Student: The target is acyl-CoA thioesterase from Thermoleophilia: MGIADANTAGNVHGGVIMHLCDEVAGIAAVRHSGRRVVTVAMDRMTFLLPIYTGQLVTVLATVNAAWRSSMEVGVRLQSEHVRTGETAHASTAYLTMVALDDEGRPAEVPPLAPETAEEGRRAREAQVRRDNRLAERAGIDAERART

The starting minibinder is: MEKKLEKELEKVLEELKEIRENAGKDGPNTVELKIDLNEDGTVGPSIEPFPASSSEIPDFDDN

In silico complex, binder last:
């Protein structure tokens, strides 16, 4: 039994963290759209700190931006040591989720109307992430066309 | 211990899935979930109704 394995891994597997992000993000997206949603991408997932037993974990999710049938949901995980009250930023994820109608086809999403400077900033940053994804796809398509 | 925690978290995920499936256009589009990860590998009673306030959202990235 390697002590290094015990010391380098948190008690919560990364796959479980991703699943938590997805489910909480889905709730936020359903509340915005009023529709079933599916995840089509999990962008910019970071694992900053391990999560251990003895911690309070907070998962925060909000819809940053909405487009025709899709939304970007930002997710932040925080940990707090129960004994000390010390908090830390453990993970961040940005998910692209698509609203579906009863037949499983993309459905229109209500527009997001940012009201505060922070909401406006979140929407603008979400647009940057979307634009980067589209540019990457275009670059890859161009590379494949060389054959 | 890790297996016990894993099973407890799977139950949390199943509860979240049910909340998601039963959710509608109701309240703010900001969701908060708090989960106590106890030292003994159990998970505390942390599946709570989501808060209504959107004004207290921290940045998703550190500022």
């Amino acid at each position: 039994m390697g002590i290094a394995d015990a010391n380098t891994a948190g008690n919560v597997h990364g796959g479980v963290i991703m699943h938590l992000c997805d489910e909480v993000a889905g709730i936020a997206a359903v509340r915005h759209s009023g529709r079933r949603v599916v995840t089509v991408a999990m962008d910019r997932m970071t694992f900053l700190l391990p999560i251990y037993t003895g911690q309070l974990v907070t998962v925060l999710a909000t819809v940053n931006a909405a487009w025709r049938s899709s939304m970007e949901v930002g997710v932040r995980l925080q940990s707090e040591h129960v004994r000390t009250g010390e908090t830390a930023h453990a993970s961040t994820a940005y998910l692209t989720m698509v609203a579906l109608d009863d037949e499983g086809r993309p459905a229109e999403v209500p527009p997001l109307a940012p009201e505060t400077a922070e909401e406006g900033r979140r929407a603008r940053e979400a647009q940057v992430r979307r634009d980067n994804r589209l540019a990457e796809r275009a670059g890859i398509d161009a590379e494949r066309a060389r054959t | 211990m890790e297996k016990k925690l894993e099973k407890e978290l799977e139950k949390v995920l199943e509860e979240l899935k049910e909340i998601r499936e039963n959710a509608g256009k109701d309240g703010p589009n900001t969701v908060e979930l708090k989960i106590d990860l106890n030292e003994d590998g159990t998970v505390g009673p942390s599946i709570e109704p989501f808060p209504a306030s959107s004004s207290e959202i921290p940045d998703f990235d550190d500022n």

Every structure and binding outcome here is predicted, and none is measured.

What is the predicted effect of I19R with R20M on binding?

Tutor: Negative. In the binder's first helix, I19 packs on the target's I27, while R20 forms salt bridges with target D22 and E23. R19 finds no steady partner, and M20 lies against target I27 and R31 instead. Losing both the hydrophobic contact and the charge pairing probably hurts, so the starting design remains the parent sequence.

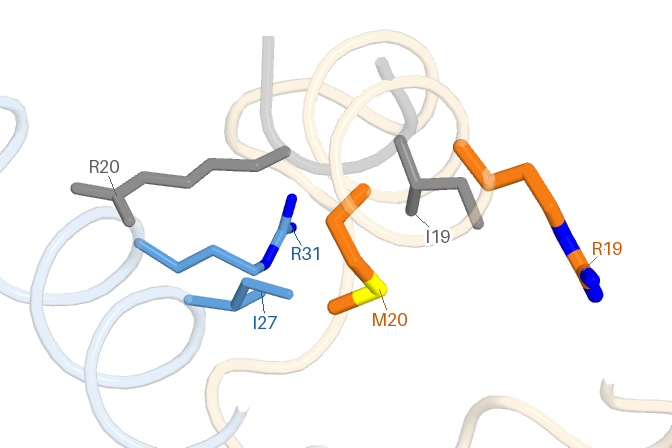
R20M and I19R near target I27 and R31, with the old binder laid onto the new pose; old side chains are gray, new ones orange and target residues blue. Only one of the repeated predictions is pictured each time, with dashes for its possible hydrogen bonds; only those that persist from model to model count as bonds in the text.

Student: Do E32K and P49F tend to improve or spoil predicted binding?

Tutor: They improve it greatly, giving a new parent sequence. In the binder's first strand, K32 keeps the contact with target T58 but loses L60. In the second, F49 packs on target R31, where proline had no steady contact. Binder D26 and P28 also gain backbone hydrogen bonds to R31. An aromatic ring suits arginine's flat, charged end, though neither mutation can be credited alone.

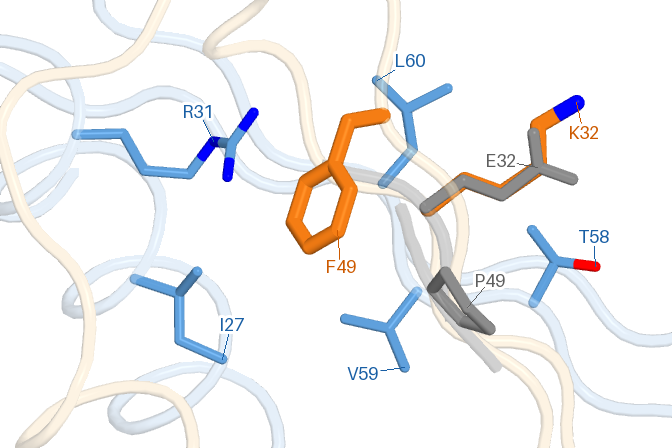
E32K and P49F with target I27, R31, T58, V59 and L60.

Student: Might the K25R, P28E variant be expected to bind more poorly?

Tutor: Yes, poorer binding is expected. Both sit in the loop after the binder's helix. R25 adds target S33 and G34 to its P110 contact, and E28 keeps the backbone bond to target R31. These contacts don't explain the decline, though binder L33 does lose its packing on target V24.

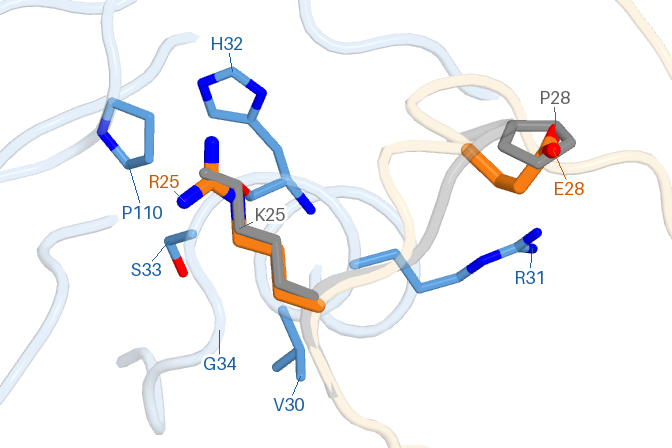
K25R and P28E with target V30, R31, H32, S33, G34 and P110.

Student: Hypothetically, would A23R with I35M make binding worse or better?

Tutor: Worse, by prediction. Loop residue 23 trades packing on target V30 for a salt bridge with target D102. In the strand, M35 retains target L20 and adds packing on V57. Binder D26 loses its backbone bond to target R31, so the loop may accommodate arginine poorly.

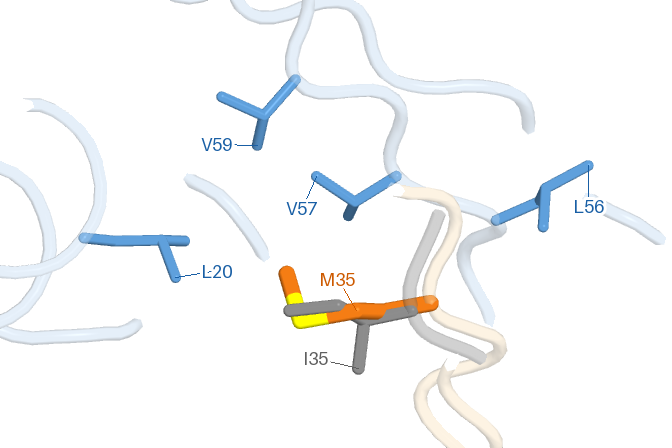
I35M with target L20, L56, V57 and V59.

Student: By your best estimate, do A23L and K32G strengthen, weaken or preserve binding?

Tutor: They weaken it sharply, by this estimate. L23 shifts from target V30 to I27 and R31, and binder D26 again loses its bond. G32 has no side chain to rest on target T58, and glycine's flexibility may also loosen the strand.

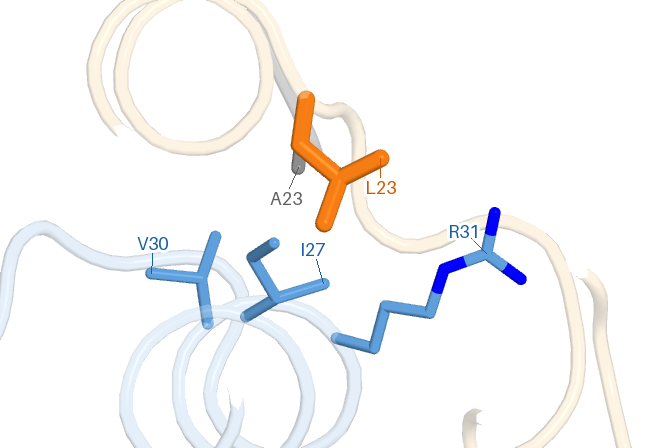
A23L with target I27, V30 and R31.

Student: Is the L37Y, A52S variant predicted to outperform the parent sequence?

Tutor: No, they perform alike. At the strand's end, Y37 exchanges target V57 for I51, Y52 and T53, keeping its backbone bonds to G54 and Q55. Loop residue S52 adds a hydrogen bond to target E119. Losses elsewhere, including binder I35's packing on target L20, may offset the gains. The parent sequence stays.

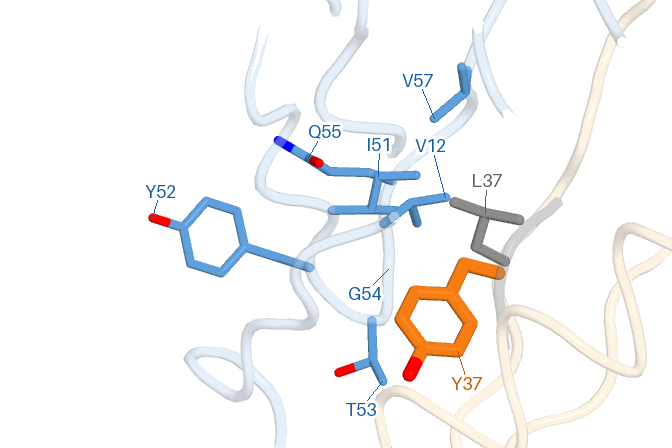
L37Y with target V12, I51, Y52, T53, G54, Q55 and V57.

Student: What effect is expected from E2N with K32H?

Tutor: A negative one. Binder position 2, at the helix's start, only grazes the target either way, and H32 rests on target T58 as lysine does. The cause is unclear, although binder F60 loses a backbone bond to target R76.

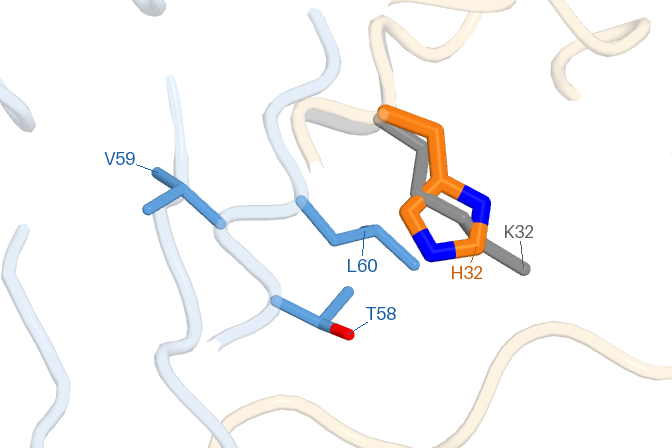
K32H with target T58, V59 and L60.

Student: Do L5I and D62M improve or spoil binding in the model?

Tutor: They seem to do neither. In the helix, I5 settles against target T53, which leucine only brushes. In the tail, M62 keeps aspartate's backbone bonds to target R76 and H89, suggesting the charge there is dispensable.

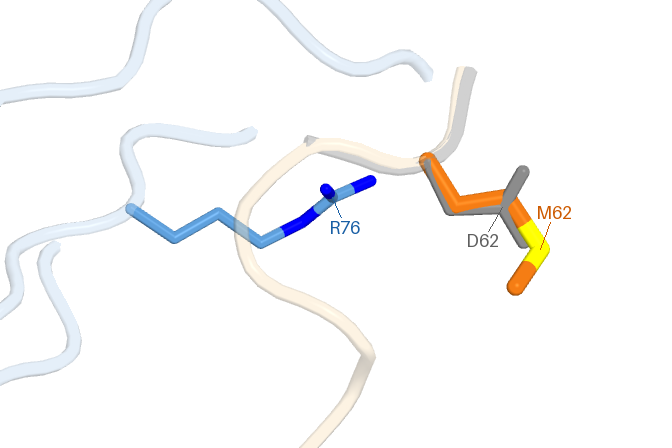
D62M with target R76.

Student: Should we expect poorer binding from L37H with F60L?

Tutor: Yes, that is the prediction. H37 loses the backbone bonds to target G54 and Q55. In the binder's tail, F60 nestles among target L60, T62, G74, V75, R76, Y94 and R122, whereas leucine packs only on G74. A frayed strand end and an underfilled pocket could each contribute.

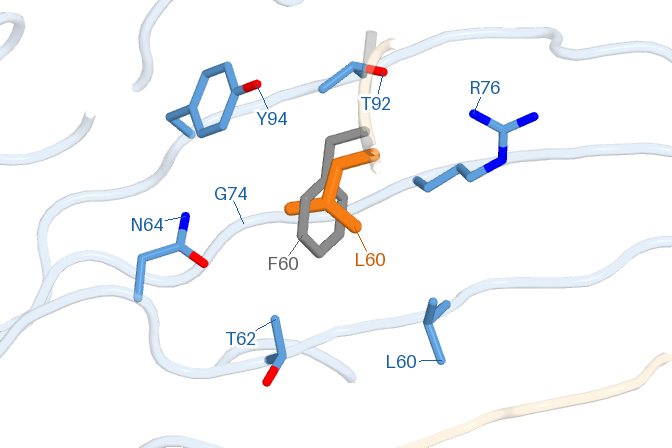
F60L with target L60, T62, N64, G74, R76, T92 and Y94.

Student: Would R20I with I57Y make predicted binding worse or better?

Tutor: Much worse. I20 packs on target G26 and I27, but cannot reproduce arginine's salt bridges to D22 and E23 or its hydrogen bond to V37's backbone. In the tail, Y57 packs on target L60, which isoleucine hardly reaches. As with R20M, I suspect the lost polar contacts.

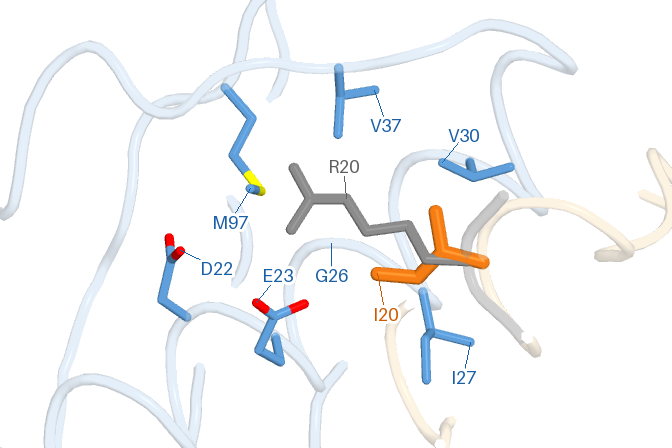
R20I with target D22, E23, G26, I27, V30, V37 and M97.

Student: What is your estimate for R20P with F49A: stronger, weaker or preserved binding?

Tutor: Far weaker, by this estimate. P20 gives up the salt bridges, and proline, lacking a backbone NH, tends to disrupt helices. A49 no longer reaches target R31, and binder D26's bond to it disappears too.

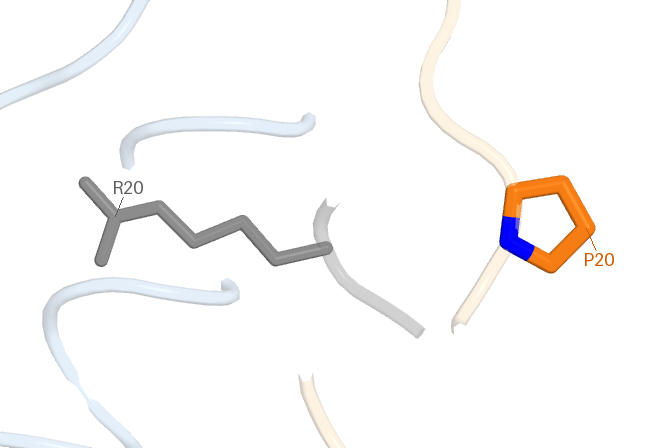
R20P, with the old binder laid onto the new pose and no target residue close enough to draw.

Student: Does the K3E, D62S variant beat the parent sequence in the predictions?

Tutor: No, they are about level. Binder position 3 has no lasting target contact with either charge. S62 preserves the backbone bonds to target R76 and H89, again suggesting a tolerant position.

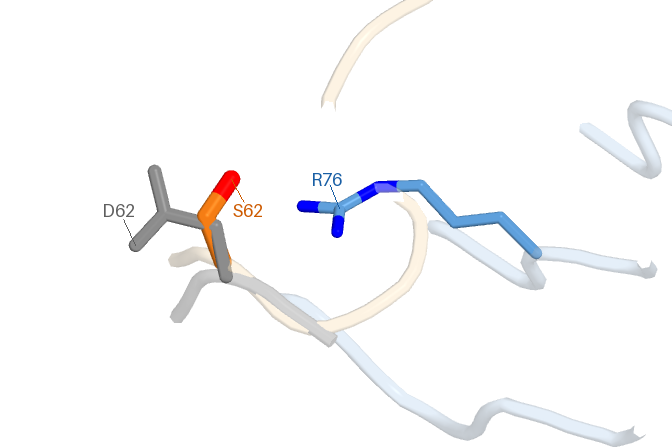
D62S with target R76.

Student: What is the computed effect of T30Q with S53Y?

Tutor: Strongly negative. The binder's T30 packs on target L60 and T62 and hydrogen-bonds to T62; Q30 keeps only the T62 packing. Loop position 53 is marginal to the interface before and after. Short, strand-favoring threonine plausibly fits better, though its role isn't isolated.

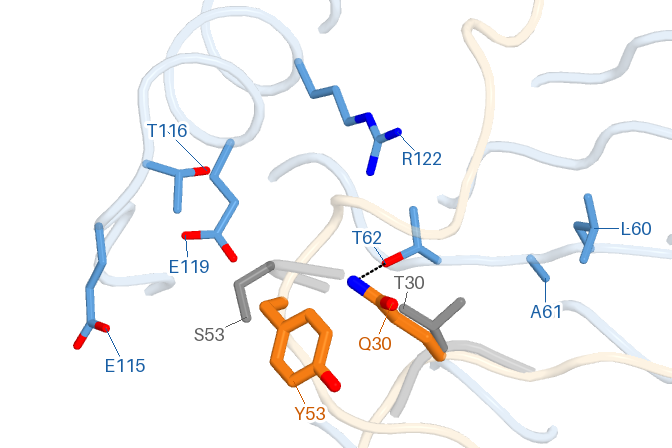
T30Q and S53Y with target L60, A61, T62, E115, T116, E119 and R122.

Student: Are I19V and K34E expected to improve or spoil binding?

Tutor: Neither, it seems. V19 still packs on target I27, and strand residue E34 rests on target T58 as lysine does. A smaller hydrophobe apparently suffices at 19, and charge seems unimportant at 34.

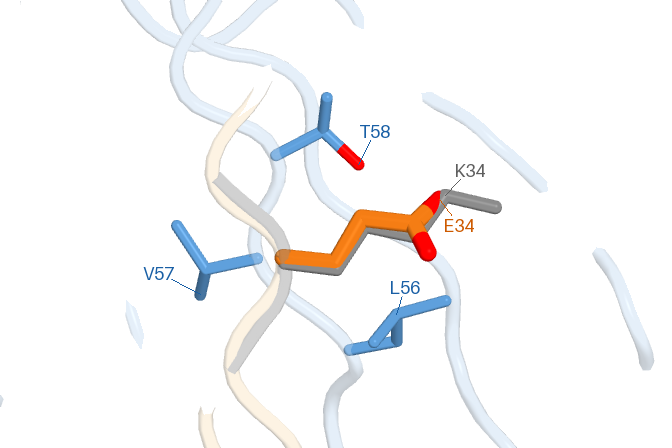
K34E with target L56, V57 and T58.

Student: Might N22K with F50P bind more poorly?

Tutor: Yes, poorer binding is expected. Helix position 22 stays clear of the target, and P50 loses only a glancing contact with target L60. Proline may distort the second strand beside binder F49, an indirect effect that could explain why binder D26 and N29 lose contacts with target R31.

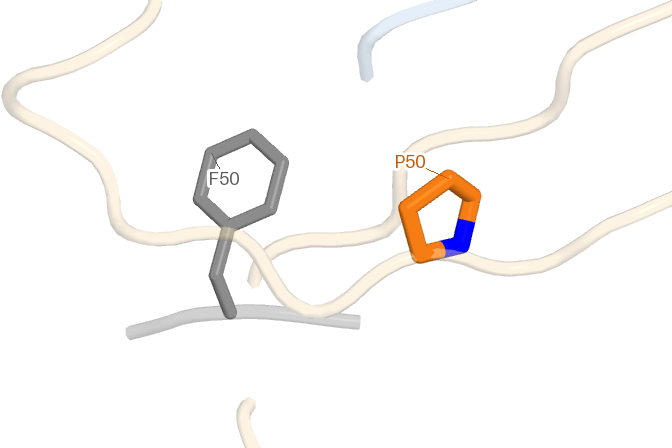
F50P, with the old binder laid onto the new pose and no target residue near enough to draw.

Student: Hypothetically, would L9I with I57Y be worse or better?

Tutor: Worse, in the model. In the helix, I9 keeps target V16 but swaps V12 for L20. Y57 now reaches target L60, T62, G74, V75 and R122, while binder T30 loses target L60. That loss occurs in both I57Y designs, so tyrosine may crowd out an existing contact.

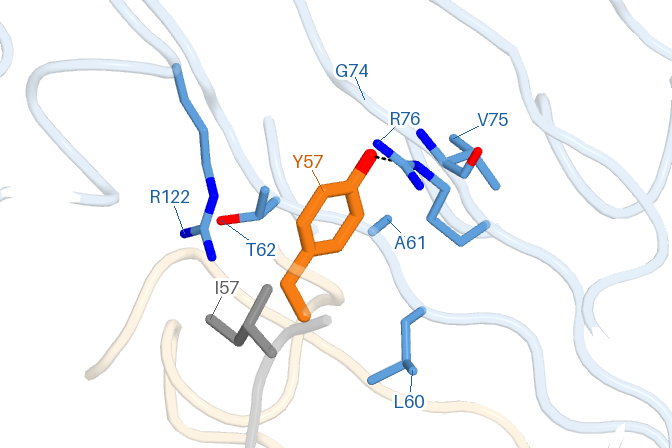
I57Y with target L60, A61, T62, G74, V75, R76 and R122.

Student: By your estimate, do P28E and I35L strengthen, weaken or preserve binding?

Tutor: They strengthen it, by this estimate, and both carry forward. E28 retains the backbone bond to target R31, and L35 still packs on target L20 and pairs with V57. Elsewhere, binder L5, K32 and I57 gain packing on target T53, L60 and R122, respectively. Subtle repacking may be responsible. P28E also appears in the poorer design with K25R, so its effect may depend on its partner.

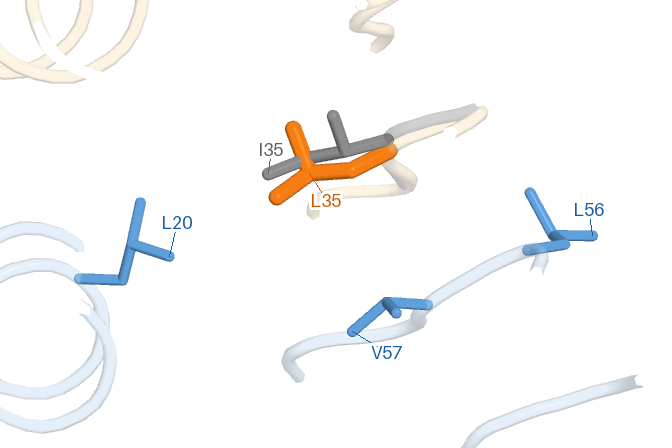
I35L with target L20, L56 and V57.

Student: Which design is best overall?

Tutor: This one, with P28E, E32K, I35L and P49F, is predicted to bind far better than the start: MEKKLEKELEKVLEELKEIRENAGKDGENTVKLKLDLNEDGTVGPSIEFFPASSSEIPDFDDN

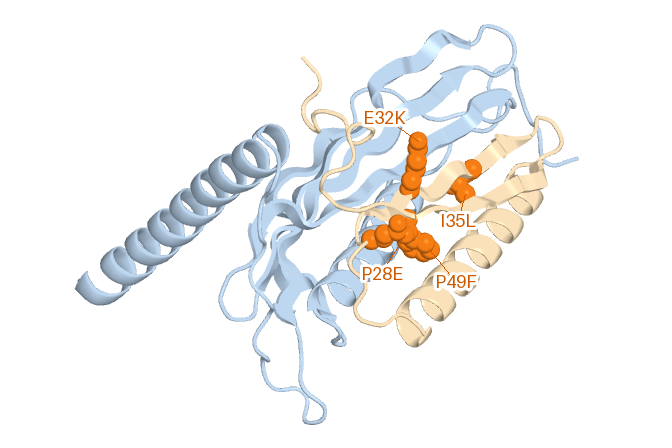
The final complex, with the target pale blue, the binder pale orange and side chains that differ from the start as orange spheres.

Student: What does this target want from a binder?

Tutor: The predictions favor a binder strand whose residues 31, 33, 35 and 37 pair backbones with the target from A61 to G54, with hydrophobic side chains and threonine at 30. Alongside, they favor hydrophobic helix residues at 9, 13, 16 and 19, and arginine at 20 facing the target's acidic D22 and E23. Target R31 appears well served by binder F49 and the loop around D26, with small alanine at 23. In the tail, phenylalanine at 60 fills the pocket by target R76 and Y94.

Binder positions 3, 34 and 62 look tolerant. The predictions disfavor designs that replace R20, enlarge A23, shrink F60, put tyrosine at 57, or place glycine or proline in the strands. Because the mutations come in pairs, these preferences are inferences, but added contacts alone do not reliably improve predicted binding.